Side-chain replacements in a minibinder against a Streptomyces restriction endonuclease subunit S

A site that mixes nonpolar surface with charges of both signs poses a chemical problem: a binder must cover the greasy parts without leaving charged groups stripped of water and unpaired. Here the site lay on a largely helical surface of restriction endonuclease subunit S from Streptomyces, and the binder was a three-helix protein of 66 residues.

Target sequence, possibly one domain of the protein: MGETMTADVPARPLIPQPSPTVSALRQAVGKIMPASLPAFARELEQAVDEAMDPARQVAEFGPLWRFTTRWAVYVQIQRQPQVAARFRELEDLAAELDDREQIFTVTSELGHILDDAFEAIGLRKP

Starting binder sequence: MKKLKDYTVDEIKDFLKDLHIILKEEGGERGVFEFYHIARRLAYKVLDDEEKRIKIFKLIDELEKQ

The two are predicted to dock like this:
């Protein structure tokens, strides 16, 4: 028991899970994964354009909801160092494998991690 | 047999169409959500050019709407 307490204890999350708002998510992304800010910005612009399609009389919240949910899930993964490391290992493995079946197996495991993160954020209010 | 980073854009598109089918069949709407995440992350990792990424992102968006 003693030999596993310090080295094997999961690191605490880098930040608390942010509320699923654009501003809180942007702040979290900038803090823990700043290399993703260009993608965040591009996807936000796309979601806003889709939500505010001029062919519609009223704004549609679906595109913005999908945007904030996706980034909340990604932040939930990335704020946990051990989960983020495993997710990155699987991404790297999928990119390096040369066997289609093995790549699909790895992407299924990525799906499980995403599913767990989605359940953990639970759409709960901060 | 070759790595995703050595695929042409067209080969990446075919791979992503198959991935979309697999994840959607496994998980329905949650599977499409997972597809979107995974496909974009792979595109950032395996494509070395922003114009290639934009083409792939357009396909990913199209598939998500199915």
């Amino acid at each position: 028991m003693g030999e596993t307490m310090t080295a094997d204890v999961p690191a605490r999350p880098l930040i608390p899970q942010p509320s699923p708002t654009v501003s809180a998510l942007r702040q979290a992304v900038g803090k823990i994964m700043p290399a993703s800010l260009p993608a965040f910005a591009r996807e936000l612009e796309q979601a806003v354009d889709e939500a505010m399609d001029p062919a519609r009389q009223v704004a549609e919240f679906g595109p913005l909801w999908r945007f904030t949910t996706r980034w909340a899930v990604y932040v939930q993964i990335q704020r946990q160092p051990q989960v983020a490391a495993r997710f990155r290992e699987l991404e790297d493995l999928a990119a390096e494998l040369d066997d289609r079946e093995q790549i699909f197996t790895v992407t299924s495991e990525l799906g499980h991690i995403l599913d767990d993160a989605f359940e953990a954020i639970g759409l709960r209010k901060p | 047999m070759k790595k995703l980073k050595d695929y042409t854009v067209d080969e990446i598109k075919d791979f992503l169409k198959d991935l979309h089918i697999i994840l959607k069949e496994e998980g329905g709407e949650r599977g499409v959500f997972e597809f979107y995440h995974i496909a974009r992350r792979l595109a950032y990792k395996v494509l070395d050019d922003e114009e290639k990424r934009i083409k792939i992102f357009k396909l990913i968006d199209e598939l998500e709407k199915q």

Nothing was measured in a laboratory; structures and outcomes alike came from a computer model of the interface.

In the starting design, the binder's N-terminal loop and first helix lay against target Ile103, Phe104 and Thr107. Its second helix ran past target Phe118, Leu114, Arg70 and Tyr74 toward the acidic pair Glu91 and Asp92, and its third helix also reached target Arg70. Each variant was made from the parent, the best design at that point.

1. The variant I22Q/K45E gave a large predicted loss of affinity. In the parent, Ile22 of the first helix rested on target Phe104, while Lys45 of the second lay along target Glu91, Asp92 and Ala95 and formed a salt bridge with Asp92. The variant could not be placed reliably on the target. A carboxylate beside two acids and an amide against a phenyl ring were both plausible liabilities, but their effects were not separated.

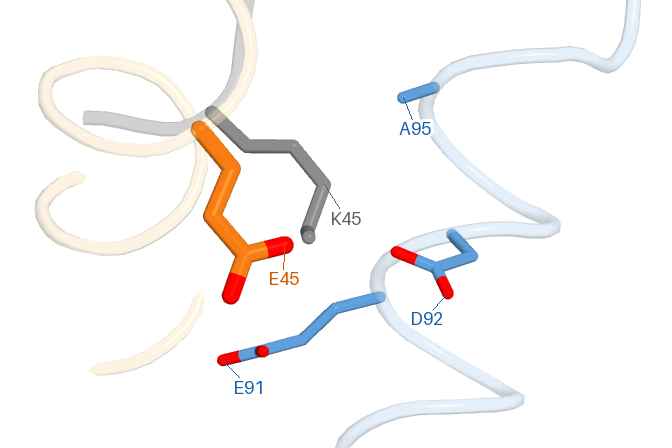
K45E is overlaid on the parent's pose beside target Glu91, Asp92 and Ala95, with the old side chain gray, the new one orange and target residues blue. Here and below, any dashes link polar atoms that lie close in one sampled model; the text counts only contacts that most of the models share.

2. With K45H alone, predicted affinity was far lower, and no dependable binding geometry emerged. Histidine is shorter than lysine and mostly uncharged at neutral pH, so it probably could not maintain the salt bridge to target Asp92. This acidic patch appeared to call for a positive charge on a long, flexible arm.

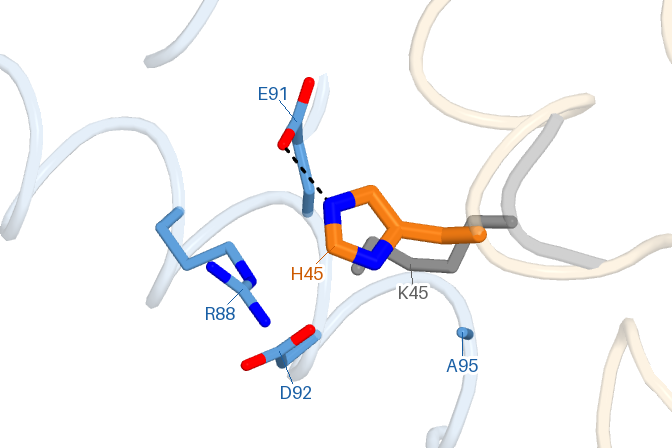
K45H is shown with target Arg88, Glu91, Asp92 and Ala95.

3. D18Q/R41F underperformed the parent in silico by a wide margin. Binder Asp18 had paired with target Arg100, and binder Arg41 had made both a hydrogen bond to target Tyr74 and a salt bridge to target Glu91. Neither new side chain carried a charge, and phenylalanine also lacked a hydrogen-bond donor. The variant's placement was uncertain, and either replacement could have been responsible.

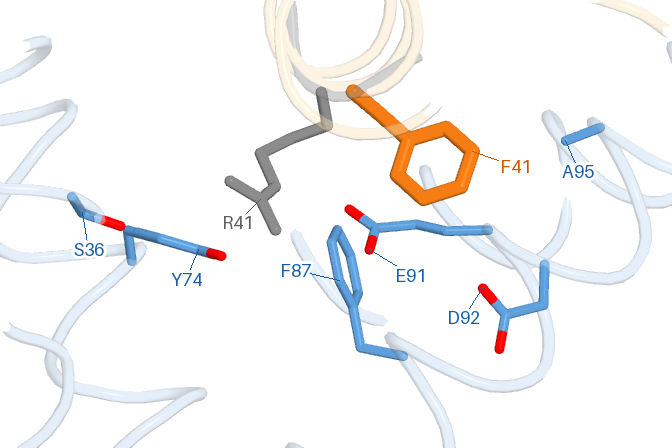
R41F is overlaid on the parent's pose near target Tyr74, Phe87, Glu91 and Asp92.

4. The single replacement L4K caused a large predicted loss. Leu4, in the binder's N-terminal loop, had made a nonpolar contact with target Ile103. The model found no convincing arrangement for the lysine variant, perhaps because an ammonium group is costly to dehydrate against hydrocarbon. Even a loop residue could therefore matter greatly.

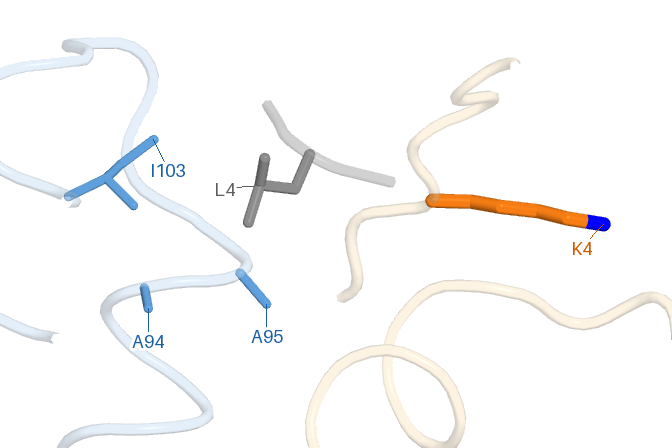
L4K is superimposed on the parent's pose beside target Ala94, Ala95 and Ile103.

5. For D18N/L19A, predicted affinity was lower. In the parent's first helix, Asp18 had bridged to target Arg100, and Leu19 had covered target Phe104 and Thr107. Neither new residue kept a consistent contact. Binder Leu4 and Phe15 also lost their nonpolar partners, while binder Met1 settled against target Arg100 and Ile103, suggesting that this end of the interface had rearranged.

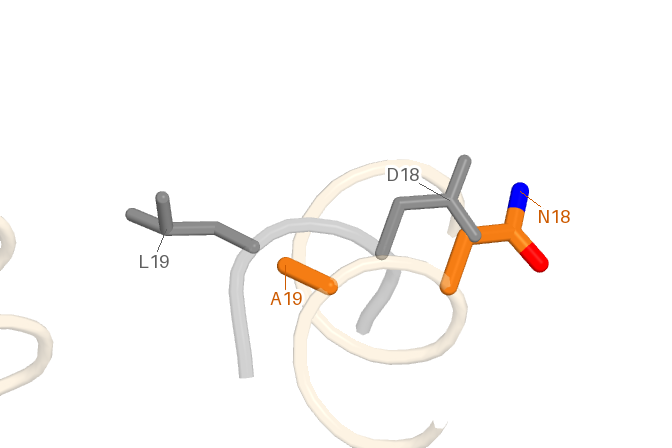
D18N/L19A is shown with the parent overlaid on the variant's pose and no target residue near enough to draw.

6. D18N by itself produced a large predicted loss and left the binder without a well-defined placement. Asparagine has nearly the shape of aspartate but no charge, which pointed to the salt bridge with target Arg100 as important. The contacts did not explain why the loss had been milder with L19A present. The starting design remained the parent.

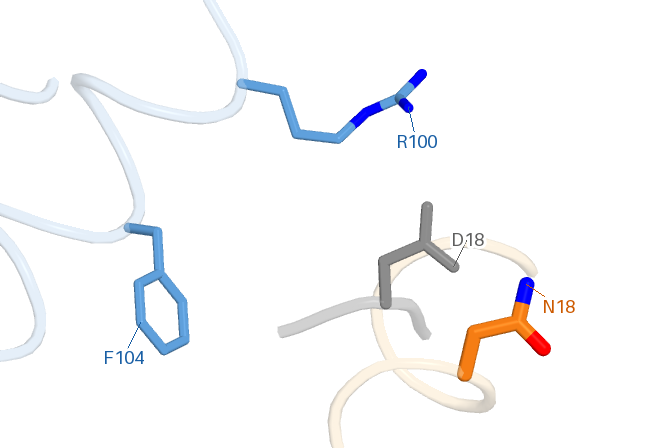
D18N is shown beside target Arg100 and Phe104.

7. H37I/I54E brought a large predicted gain and became the parent. His37, in the binder's second helix, had touched target Arg70, Tyr74 and Leu114 and hydrogen-bonded to the Arg70 backbone. Isoleucine kept only the packing against Arg70 and Leu114. In the third helix, Ile54 had lacked a regular partner, whereas Glu54 formed a salt bridge with target Arg42. Hydrogen bonds also appeared from binder Glu26 to target Ser108 and from binder Glu34 to the backbone of target Asp115. A better nonpolar fit, the new ion pair or both could have accounted for the gain.

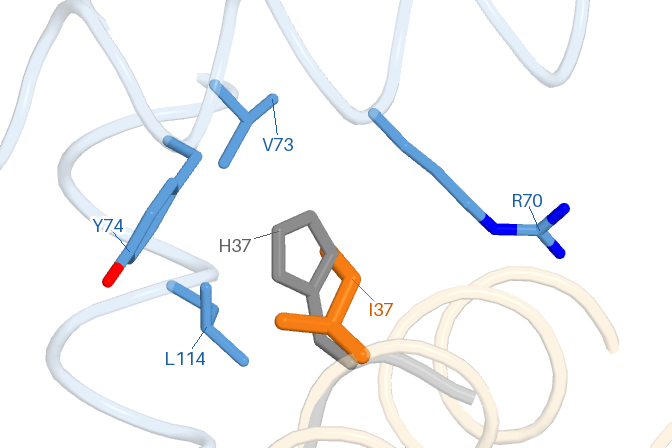
H37I is shown among target Arg70, Val73, Tyr74 and Leu114.

8. The variant K2Y/I37V underperformed this parent in silico. Binder position 2 only grazed target Leu97 and Asp98 with either side chain. Binder Val37 still met target Arg70 and Leu114, but binder Glu34 lost its hydrogen bond to the target backbone. Valine, one carbon smaller than isoleucine, may have filled the space less well, although a cost from the tyrosine could not be excluded.

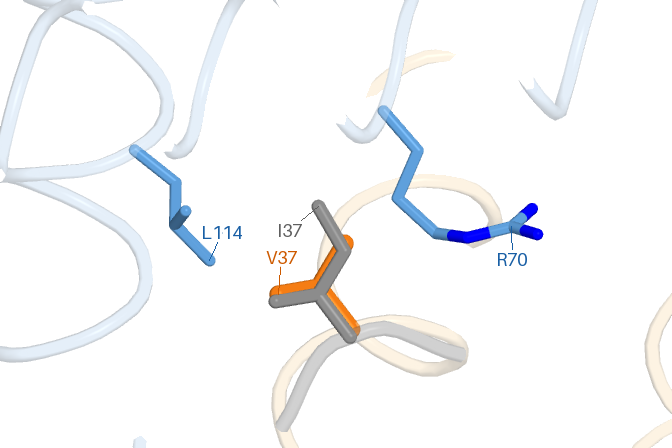
I37V is shown against target Arg70 and Leu114.

9. Predicted affinity was much lower for E34K/I38A. Binder Glu34 had sat near the like charge of target Asp115, and lysine turned that encounter into a salt bridge. However, binder Ile38 had nestled among target Thr107, Leu110 and Leu114, a surface that alanine scarcely reached. The links from binder Arg41 to target Tyr74 and from binder Glu64 to target Arg70 also disappeared. These losses probably outweighed any benefit of the new charge pair.

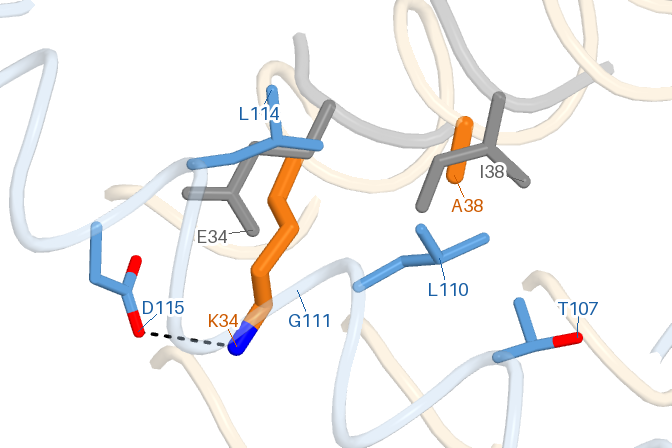
E34K/I38A is shown with target Thr107, Leu110, Gly111, Leu114 and Asp115.

10. I37D/E64Q led to a large predicted loss. Binder Asp37 still touched target Leu114 but, despite its opposite charge, lost the contact that isoleucine had made with target Arg70. Binder Gln64 gave up the parent's salt bridges to target Arg66 and Arg70. An unpaired carboxylate beside leucine and the removal of an acid from a basic patch were both likely costs.

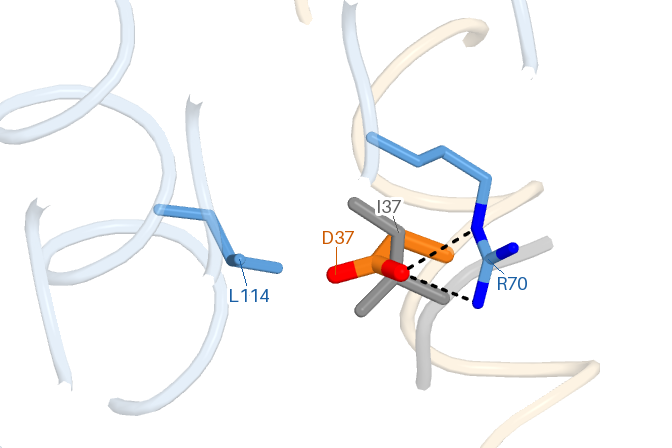
I37D is shown next to target Arg70 and Leu114.

11. In silico, R41H/L42R greatly underperformed the parent, and its position on the target was unresolved. Histidine probably could not span target Tyr74 and Glu91 as binder Arg41 had. Binder Leu42 had only brushed the target, so arginine there may instead have disturbed the binder's own packing. As in variant 3, the contribution of Arg41 was not isolated.

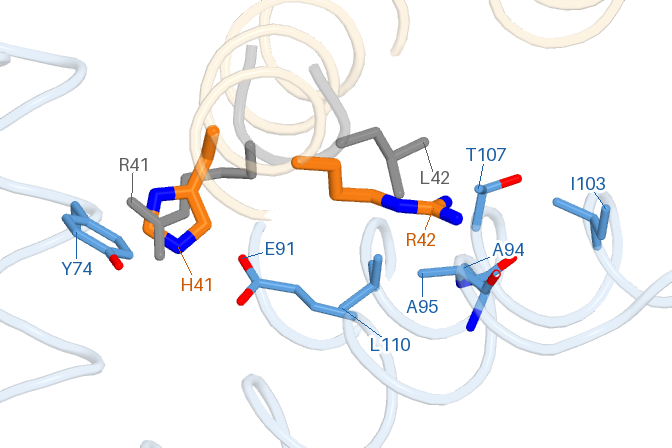
R41H/L42R is overlaid on the parent's pose near target Tyr74, Glu91, Ala94 and Thr107.

12. With F33Y/E64D, predicted affinity was lower. Binder Asp64 retained the salt bridges to target Arg66 and Arg70. In the second helix, Tyr33 stayed against target Thr69 and Arg70 and added a hydrogen bond to the Thr69 backbone, but it lost phenylalanine's contact with target Phe118. Nonpolar packing may have been worth more here than the added bond, though the shorter acid could also have contributed.

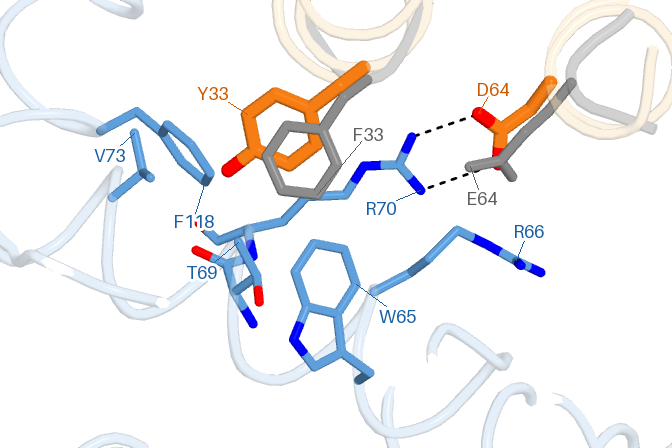
F33Y/E64D is shown with target Arg66, Thr69, Arg70 and Phe118.

13. K45Y/E50D resulted in a large predicted loss. Binder Tyr45 hydrogen-bonded to target Glu91 but lacked lysine's salt bridge to target Asp92 and its contact with target Ala95. Binder Glu50 had been only marginally in touch with target Arg42, and aspartate made no lasting contact. Together with the glutamate and histidine variants, this suggested that position 45 needed its positive charge.

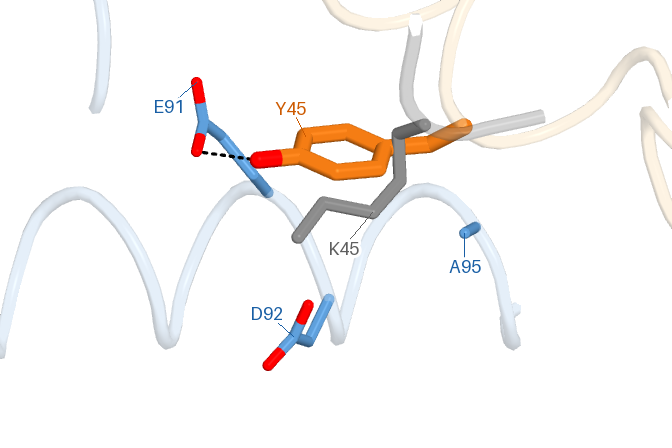
K45Y is shown beside target Glu91, Asp92 and Ala95.

14. The single replacement Y36S outperformed the parent in silico and was carried forward. Tyr36, in the binder's second helix, had leaned on target Arg70, which serine hardly reached. Binder Ile37 now also met target Val73. Binder Arg40 lost its salt bridge with target Glu43 and lay against the like-charged target Arg70, an apparently unfavorable exchange. Removing the bulky ring may have let the helix seat better, but the contacts explained the gain only in part.

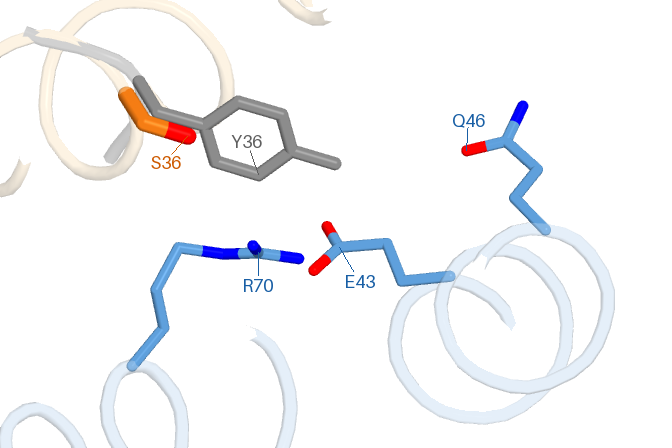
Y36S is shown near target Glu43, Gln46 and Arg70.

15. I22A/E34H left predicted affinity essentially unchanged, and the parent was retained. Binder Ala22 still reached target Phe104. Binder His34 packed along target Gly111, Leu114 and Asp115, hydrogen-bonding to the backbone of Gly111 in place of Asp115. Either both positions were tolerant, or relief of charge repulsion offset the smaller nonpolar surface.

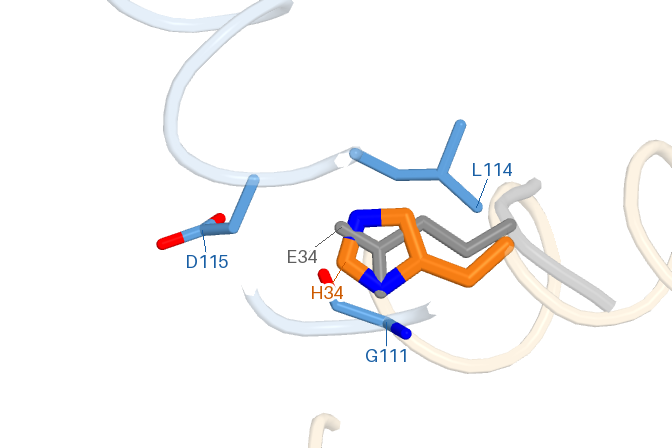
E34H is shown with target Gly111, Leu114 and Asp115.

16. For L23F/F33L, predicted affinity was higher, and both replacements were kept. Leu23 of the first helix had only skimmed target Thr107, whereas phenylalanine lay over target Thr107 and Gly111, where glycine's lack of a side chain presumably left room for a ring. Binder Leu33 kept the contacts with target Thr69 and Phe118 and exchanged target Arg70 for Trp65 and Arg66. The hydrogen bond from binder Glu26 to target Ser108 was lost. Improved nonpolar fit was the likely cause, but neither replacement could be credited alone.

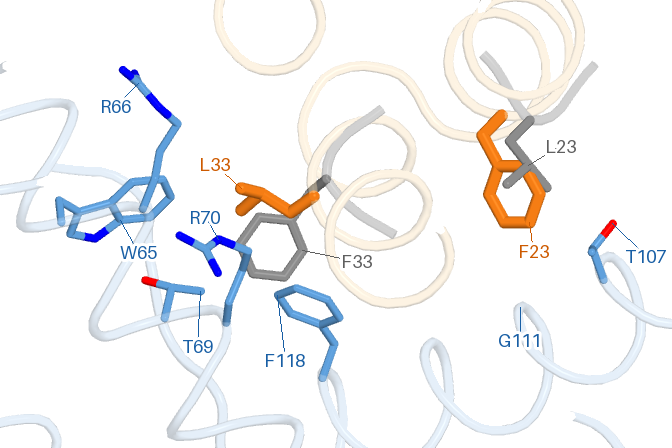
L23F/F33L is shown with target Trp65, Arg66, Thr69, Thr107, Gly111 and Phe118.

The best design overall carried L23F/F33L/Y36S/H37I/I54E. Its interface was modelled with confidence, and its predicted affinity was far higher than that of the starting design.

Final binder sequence: MKKLKDYTVDEIKDFLKDLHIIFKEEGGERGVLEFSIIARRLAYKVLDDEEKREKIFKLIDELEKQ

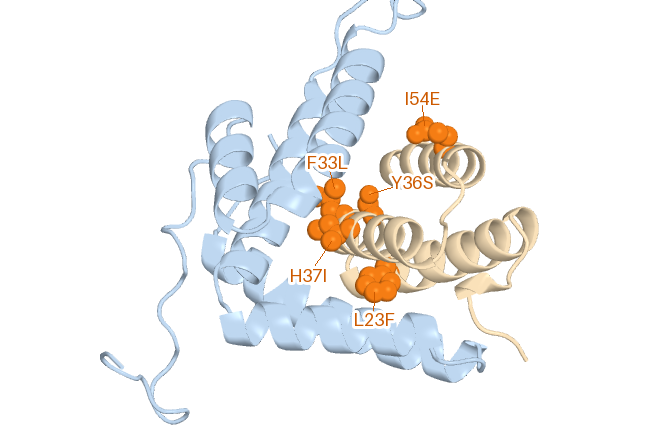
The whole final complex is shown with the target pale blue, the binder pale orange and the side chains that differ from the start as orange spheres.

The predictions favored a binder with a nonpolar contact surface. Binder Leu4, Phe15 and Leu19 covered the region of target Ile103 and Phe104, while binder Phe23, Ile38, Ile37 and Leu33 continued past target Thr107 and Leu114 to Phe118. A small serine was preferred to tyrosine at binder position 36. Around this surface, the favored charges complemented the target's: binder Asp18 faced target Arg100, binder Arg41 and Lys45 faced target Glu91 and Asp92, and binder Glu54 and Glu64 faced target Arg42, Arg66 and Arg70.

The evidence was most direct at binder positions 4, 18, 36 and 45, each of which was changed alone. The predictions argued against putting lysine at position 4 or removing the charge at 18 or 45. Less directly, paired replacements argued against losing the charge at 41 or 64, shrinking the isoleucines at 37 and 38, or placing an acid at 37 or a tyrosine at 33.